# Mutating a nanobody against an Acidobacteriota fibronectin type-III domain-containing protein

The target is a fibronectin type-III domain-containing protein from Acidobacteriota.

Target sequence: MDELTPKQCEAIAQNHAIELRFTKPAGLTLEVWRREGDTTGWELIAATTRQRYVDRPTKPGQYYEYRTRAKKGEAVSDFSPSTVVYGK

Starting nanobody, numbered sequentially along the chain: QVQLQESGGGLVQPGGSLRLSCSASGSIFRVDAMGWYRQALGKQRELVANINYDGDTLYIDSVKGRFTISRDNAKNMVYLQMNSLKPEDTAVYFCNADIYLEDGDYEDDEYWGQGTQVTVSS

Predicted structure:
């Protein structure tokens, strides 16, 4: 399962949204995790098989941090490196 | 070109049950993962459950053991059986799907339904 650990996602701030882009095998389910500010716990916000996810709404100037991991049945990969982005 | 339609929401007492349904229609080649999200008043939309084409499920911790997601691939339907409902489950529930179109043109965005209100009140 660790061989499926995702690469760090790309995060692009847009007007009240953050577009996430992933590099992954087709059909693989990714869990998308987020935290707001550097002191909050991580929240599972989405699961997707796509190579893109848009987190909205987001607040201008707000600290967001994202990480992903692959899921296959009951097994999960390690988390990707996280990505910090500020809302716009 | 593609529509997702939720149904099954309503008002229920704590401890009660509801079953949500969502259908995907349009010029669809294939529906991959389908999922349920919810948005409570004044909060961001959050994941509830997801199911991929092969039936592999995922739930957030707060609903594990109470909610069951299932799908009918032939009908492009996804269901959410919600048992032991609590006031904190009150939200608008949205269906989401990863869809590939028949004409081979894959769109960038996820497909979302309009939402169905679930209210759990004593």
């Amino acid at each position: 399962m660790d061989e499926l650990t995702p690469k760090q996602c790309e995060a692009i701030a847009q007007n009240h949204a953050i577009e996430l882009r992933f590099t992954k095998p087709a059909g693989l389910t990714l869990e998308v995790w987020r935290r707001e500010g550097d002191t909050t716990g991580w929240e599972l916000i989405a699961a997707t098989t796509r190579q893109r996810y848009v987190d909205r709404p987001t607040k201008p100037g707000q600290y967001y941090e994202y990480r992903t991991r692959a899921k296959k049945g009951e097994a999960v990969s390690d988390f990707s490196p996280s990505t910090v982005v500020y809302g716009k | 070109q593609v529509q997702l339609q939720e149904s099954g929401g309503g008002l229920v007492q704590p401890g009660g049950s509801l079953r949500l349904s969502c259908s995907a229609s349009g010029s669809i080649f294939r529906v991959d993962a389908m999922g349920w999200y919810r948005q409570a008043l004044g909060k961001q939309r959050e994941l509830v459950a997801n199911i991929n084409y092969d039936g592999d499920t995922l739930y957030i911790d707060s609903v594990k053991g109470r909610f069951t997601i299932s799908r009918d691939n032939a009908k492009n339907m996804v269901y959410l059986q919600m048992n032991s409902l609590k006031p904190e489950d009150t939200a608008v529930y949205f269906c989401n799907a990863d869809i590939y179109l028949e004409d081979g043109d894959y769109e960038d965005d996820e497909y979302w339904g309009q939402g169905t209100q679930v209210t759990v009140s004593s």

None of these binders has been made or tested; all structures and binding effects are predictions.

## Step 1: Glu107Asp

Relative to the starting design, Glu107Asp in the binder's CDR3 makes the predicted interaction stronger. Both residues hydrogen-bond to target Arg50 through their backbone. Elsewhere, binder Leu47 gains a backbone hydrogen bond with target Ile45, and binder Glu110 meets target Val54, so the shorter side chain may help indirectly. Asp107 is carried forward.

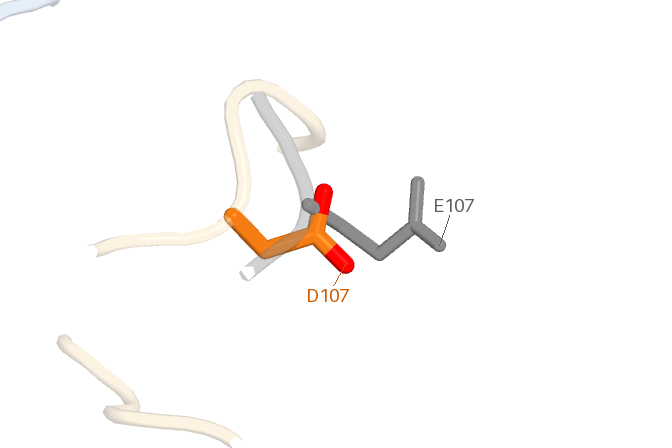
Glu107Asp, with the old side chain gray and the new one orange; target residues, blue in these close-ups, are too distant to appear here. Throughout, dashed lines are the polar contacts of just the one model drawn; the text counts only contacts that most of the models share.

## Step 2: Asp98Glu

The Asp98Glu variant shows reduced predicted binding. In CDR3, Asp98 hydrogen-bonds to target Thr48 and Thr49 and rests against target Arg50. The longer glutamate keeps these interactions and lies more closely against both threonines, so the contacts do not explain the decline. Asp98 stays.

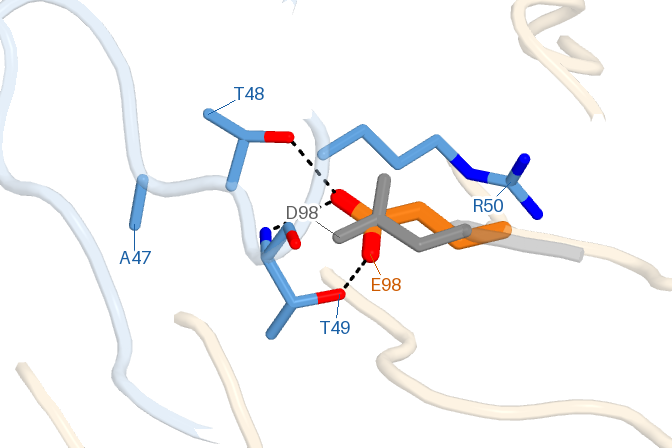
Asp98Glu beside target Thr48, Thr49 and Arg50.

## Step 3: Asp56Tyr

For Asp56Tyr, predicted binding is far lower, and the variant cannot be reliably placed on the target. In CDR2, Asp56 forms a salt bridge with target Lys71 and a hydrogen bond to the backbone of target Gly73. A bulky, neutral ring probably fits this loop poorly. The mutation is dropped.

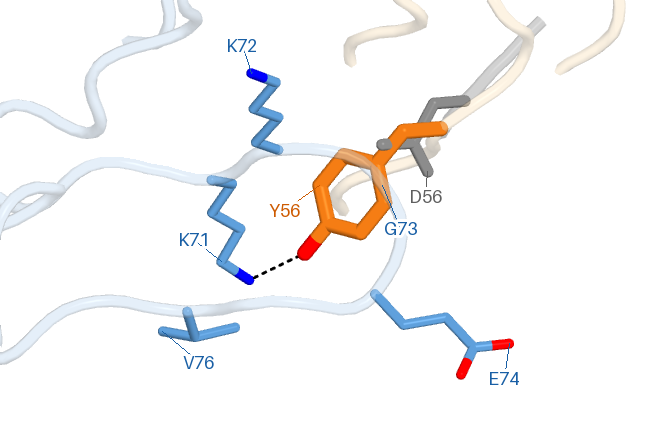
Asp56Tyr near target Lys71, Lys72 and Gly73.

## Step 4: Asn50Tyr/Asp108Gln

With Asn50Tyr/Asp108Gln present, the binder's hold is expected to loosen greatly, and its position becomes uncertain. Beforehand, Asn50 in CDR2 touches target Ala47, while the backbone of Asp108 in CDR3 hydrogen-bonds to target Arg50 and Arg52. Either larger side chain could disturb the fit, but their effects cannot be separated. Neither is kept.

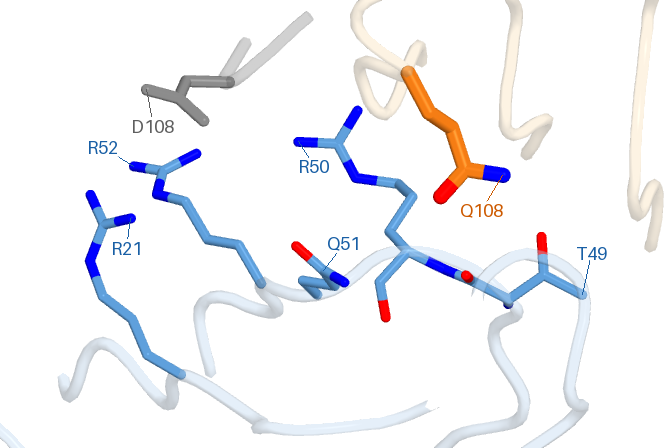
Asp108Gln, overlaid on the earlier design's pose, near target Arg50 and Arg52.

## Step 5: Asn52Asp

Predicted binding after Asn52Asp is on par with that of the best design so far. Asn52 in CDR2 only grazes target Thr29, and aspartate makes no lasting contact. Binder Asp56 loses its salt bridge, while binder Leu58 and Tyr106 reach target Leu44 and Ala26, respectively, perhaps compensating. Asn52 stays.

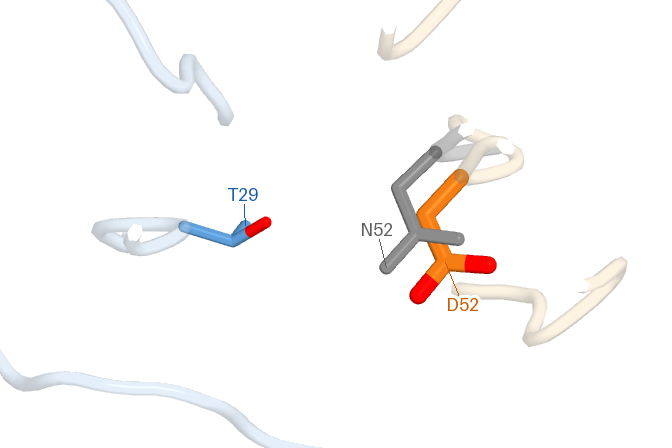
Asn52Asp near target Thr29.

## Step 6: Tyr106Leu

Tyr106Leu alters CDR3 and leaves the modelled grip about as it was. Leucine gives up the tyrosine's hydrogen bond to target Thr49 but still leans against target Arg50, suggesting that this hydrogen bond adds little. Tyr106 is retained.

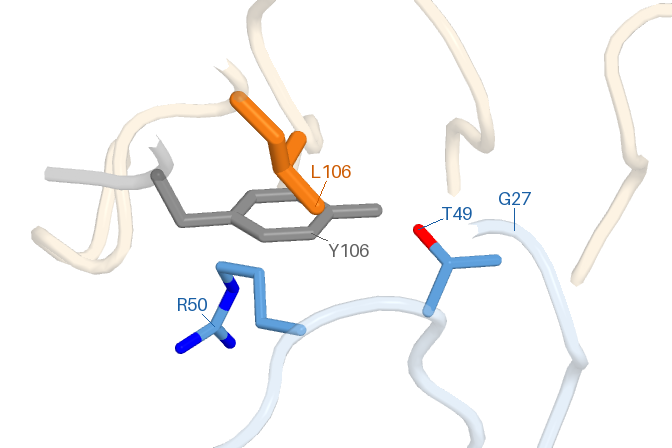
Tyr106Leu near target Thr49 and Arg50.

## Step 7: Asp108Trp

Relative to the best design so far, Asp108Trp makes the predicted interaction weaker. The backbone hydrogen bonds to target Arg50 and Arg52 give way to glancing contact, and binder Asp56 loses its salt bridge. The large indole may keep the CDR3 backbone from approaching the arginines. The mutation is discarded.

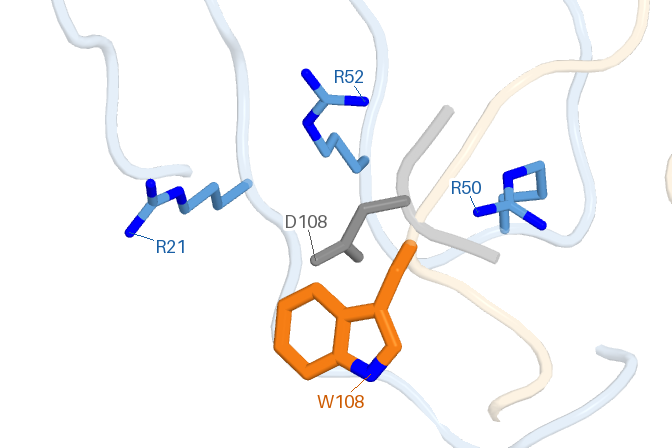
Asp108Trp near target Arg21, Arg50 and Arg52.

## Step 8: Asn52Ser

The Asn52Ser variant shows essentially unchanged predicted binding. The faint contact with target Thr29 disappears, as it does with aspartate, so binder position 52 seems to contribute little. Serine is not adopted.

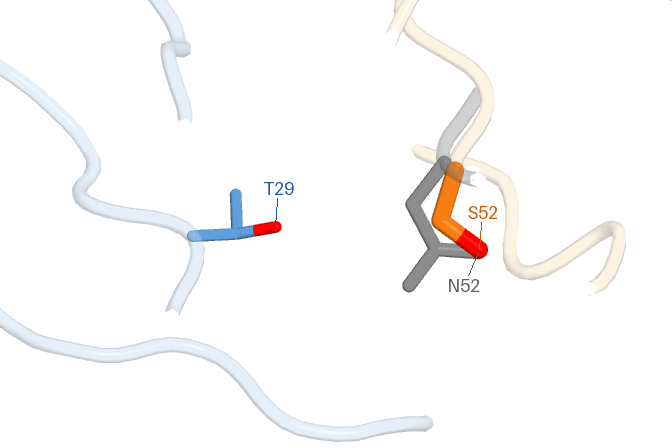
Asn52Ser near target Thr29.

## Step 9: Asp109Glu

For Asp109Glu, computed binding is lower. This CDR3 position loses its backbone hydrogen bond to target Arg50 and now only brushes it. Binder Leu47 and Asp56 also lose close contact with target Ile45 and Gly73, respectively. Since the charge is unchanged, the extra length probably shifts the fit. Asp109 stays.

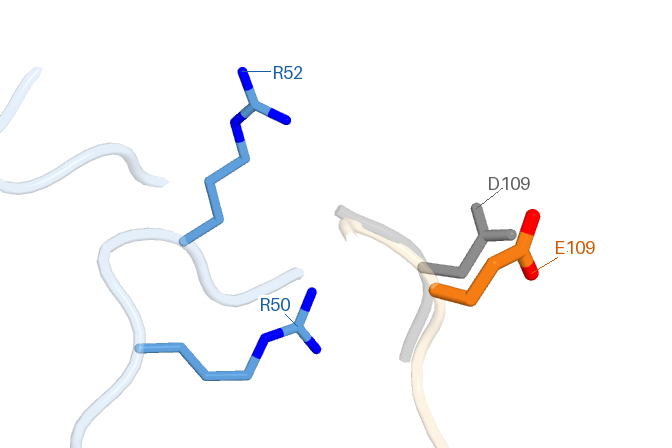
Asp109Glu near target Arg50 and Arg52.

## Step 10: Ala33Gly

With Ala33Gly in CDR1, the binder's hold is predicted to tighten. Both residues make only marginal contact with target Thr49, and the binder loses the Leu47 backbone hydrogen bond and the Asp56 salt bridge. The contacts do not account for the gain, though glycine may give the loop room to settle. Gly33 is carried forward.

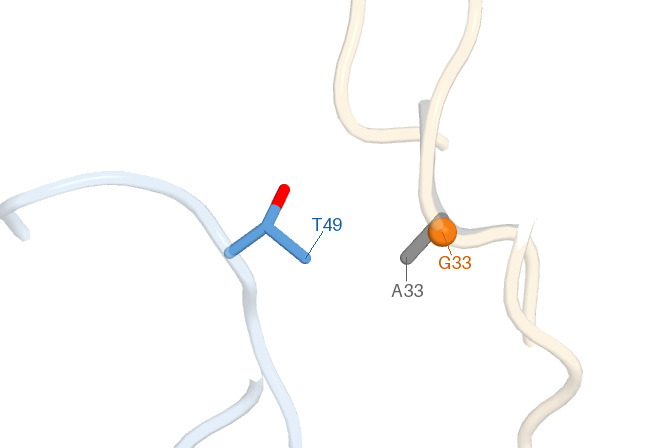
Ala33Gly near target Thr49.

## Step 11: Leu58Thr/Asp98Glu

Predicted binding after Leu58Thr/Asp98Glu is far worse than that of the best design so far. In CDR2, Leu58 lies against target Glu31 and Lys71, whereas the shorter threonine touches target Ala47 instead. Glu98 preserves the hydrogen bonds to target Thr48 and Thr49. Binder Asn52 gains a hydrogen bond to target Thr29, but framework Tyr37 loses its bond to the target's Ala47 backbone. Losing leucine's nonpolar reach may matter, although neither mutation is tested alone in this background. Both are dropped.

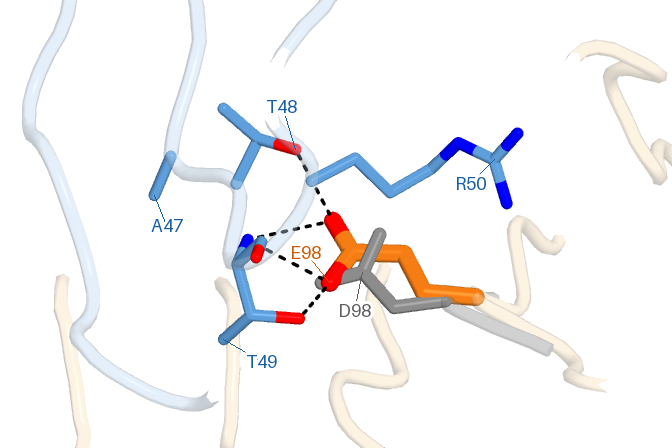
The Asp98Glu mutation of this pair, beside target Thr48, Thr49 and Arg50.

## Step 12: Asn50Pro/Asp98Glu

The binder is altered by Asn50Pro/Asp98Glu, and its predicted grip stays about the same. Proline touches target Ala47 as asparagine does, and Glu98 maintains the bonds to the target threonines. Binder Asn52 and Tyr106 gain hydrogen bonds to the backbone of target Gly27, while binder Asp32 and Gln44 lose contacts with target Thr49 and Pro57, respectively. These shifts may cancel out. The pair is not kept.

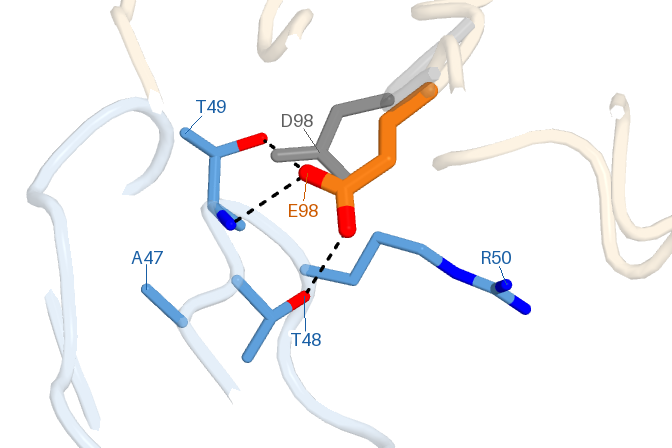
The Asp98Glu mutation of this pair, near target Ala47 through Arg50.

## Step 13: Asp98Glu/Asp108Ser

Relative to the best design so far, Asp98Glu/Asp108Ser makes the predicted interaction stronger. Glu98 keeps the threonine hydrogen bonds and adds close contact with target Thr48. At binder position 108, the backbone hydrogen bond moves from target Arg52 to Arg50. Binder Asp32 gains a hydrogen bond to target Thr49, and binder Tyr106 and Asp107 settle against target Gln51 and Arg50, respectively. A small serine may let CDR3 accommodate the longer glutamate, but neither mutation can be credited alone. Both are carried forward.

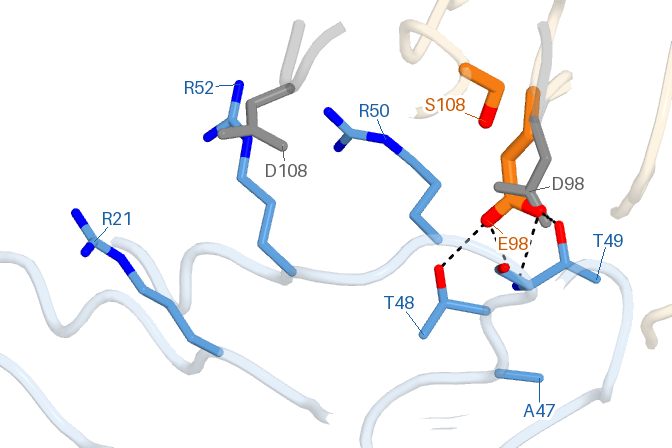
Asp98Glu/Asp108Ser near target Thr48, Thr49, Arg50 and Arg52.

## Step 14: Asn50Asp/Asp107Glu

The Asn50Asp/Asp107Glu variant shows greatly reduced predicted binding, with no dependable binding arrangement. Beforehand, binder Asn50 touches target Ala47, and binder Asp107 lies against target Arg50 and Gln51, hydrogen-bonding to the latter's backbone. The pair puts a charge where a neutral residue met an alanine and reverses step 1; either could be costly. Neither is kept.

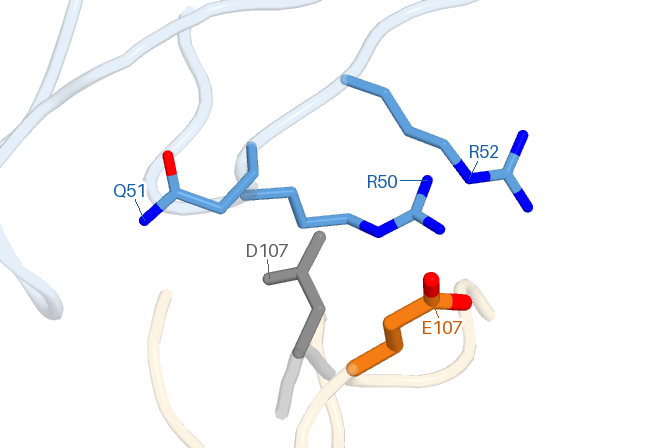
Asp107Glu, overlaid on the earlier design's pose, near target Arg50, Gln51 and Arg52.

## Step 15: Tyr100Lys

For Tyr100Lys, modelled binding is far lower. Neither residue at this CDR3 position makes lasting contact with the target, yet binder Asp32 loses its hold on target Thr49, and binder Leu58 leaves target Ala47. Tyrosine may support the loop's shape, or lysine's charge may be unwelcome near the target's arginines. Tyr100 stays.

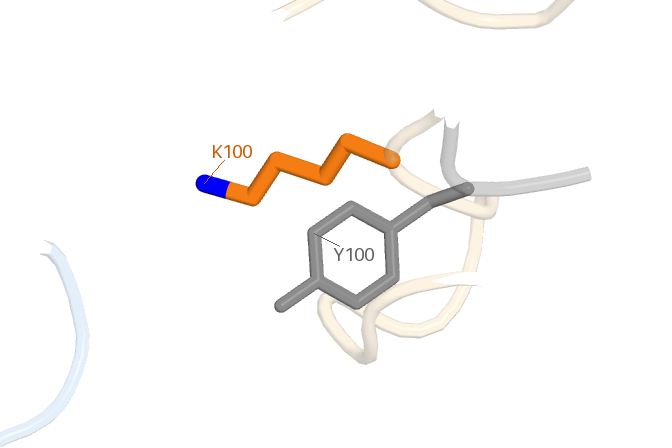
Tyr100Lys, with no target residue near enough to be drawn.

## Step 16: Glu110Tyr

With Glu110Tyr in CDR3, the binder's hold is expected to loosen sharply. Tyrosine keeps the glutamate's contact with target Arg50, reaches target Tyr53 and hydrogen-bonds to the backbone of target Ala47. Binder Asp56 regains its salt bridge, but the Asp32 and Leu58 contacts are lost as in step 15. Removing a negative charge beside an arginine may add to the cost. Glu110 stays.

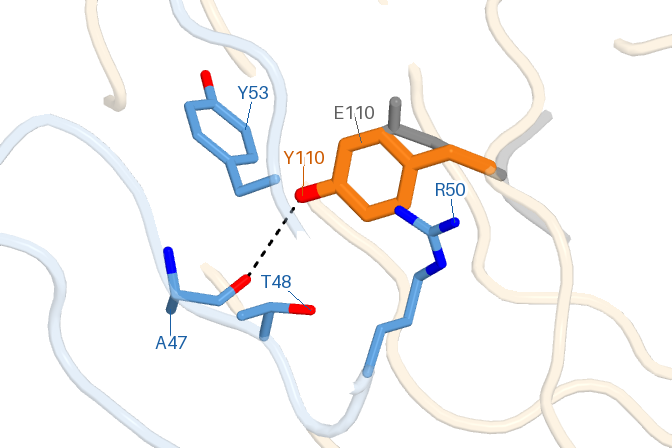
Glu110Tyr among target Ala47, Thr48, Arg50 and Tyr53.

## Step 17: Ser108Arg

Predicted binding after Ser108Arg is far worse than that of the best design so far. Arginine keeps the backbone bond to target Arg50 and adds hydrogen bonds to target Thr49. However, binder Asp32, Leu58 and Tyr106 lose close contact with target Thr49, Ala47 and Gln51, respectively. A long, positive side chain probably suits this arginine-rich patch poorly. Ser108 stays.

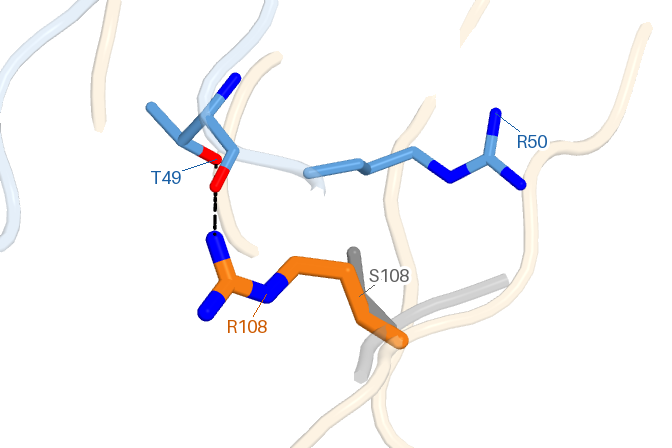
Ser108Arg beside target Thr49 and Arg50.

## The resulting design

The best design overall comes from step 13 and carries Ala33Gly/Asp98Glu/Glu107Asp/Asp108Ser. It is predicted to bind far better than the starting nanobody, and its interface is modelled with confidence.

Final sequence: QVQLQESGGGLVQPGGSLRLSCSASGSIFRVDGMGWYRQALGKQRELVANINYDGDTLYIDSVKGRFTISRDNAKNMVYLQMNSLKPEDTAVYFCNAEIYLEDGDYDSDEYWGQGTQVTVSS

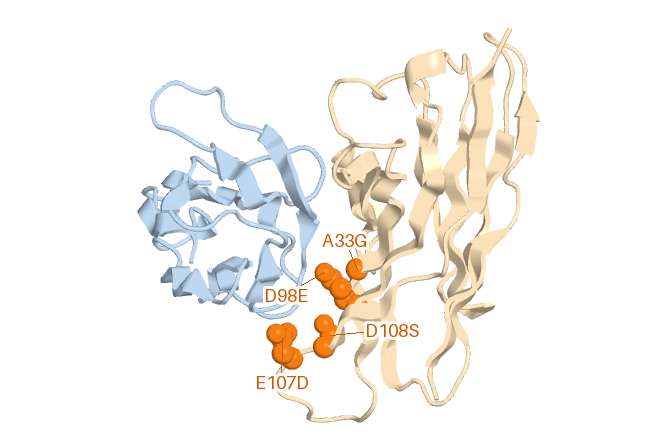
The final complex, with the target pale blue, the binder pale orange and side chains that differ from the start as orange spheres.

## What the target wants from a binder

The predictions favor a binder that follows the target's strand from Leu44 to Thr48 into the loop from Thr49 to Gln51. Framework Tyr37 and Leu47 cover the strand's nonpolar residues, helped by binder Asn50 and Leu58 at target Ala47. Acidic residues at binder positions 32 and 98 accept hydrogen bonds from the threonines, with Glu98 improving the design only alongside Ser108.

Around target Arg50, the predictions favor short side chains in CDR3 (Asp107, Ser108 and Asp109), together with acidic Glu110. At the target's loop from Lys71 to Gly73, they favor binder Asp56, although its salt bridge appears dispensable, and nonpolar Leu58. Gly33 and Tyr100 seem to matter indirectly, while binder positions 52 and 106 tolerate the substitutions tried.

The predictions disfavor bulky side chains at binder positions 56, 108 and 110, and positive charge at 100 or 108. Extra contacts at a mutated position are a poor guide, since several variants gain them while disturbing the rest of the interface and losing predicted binding strength.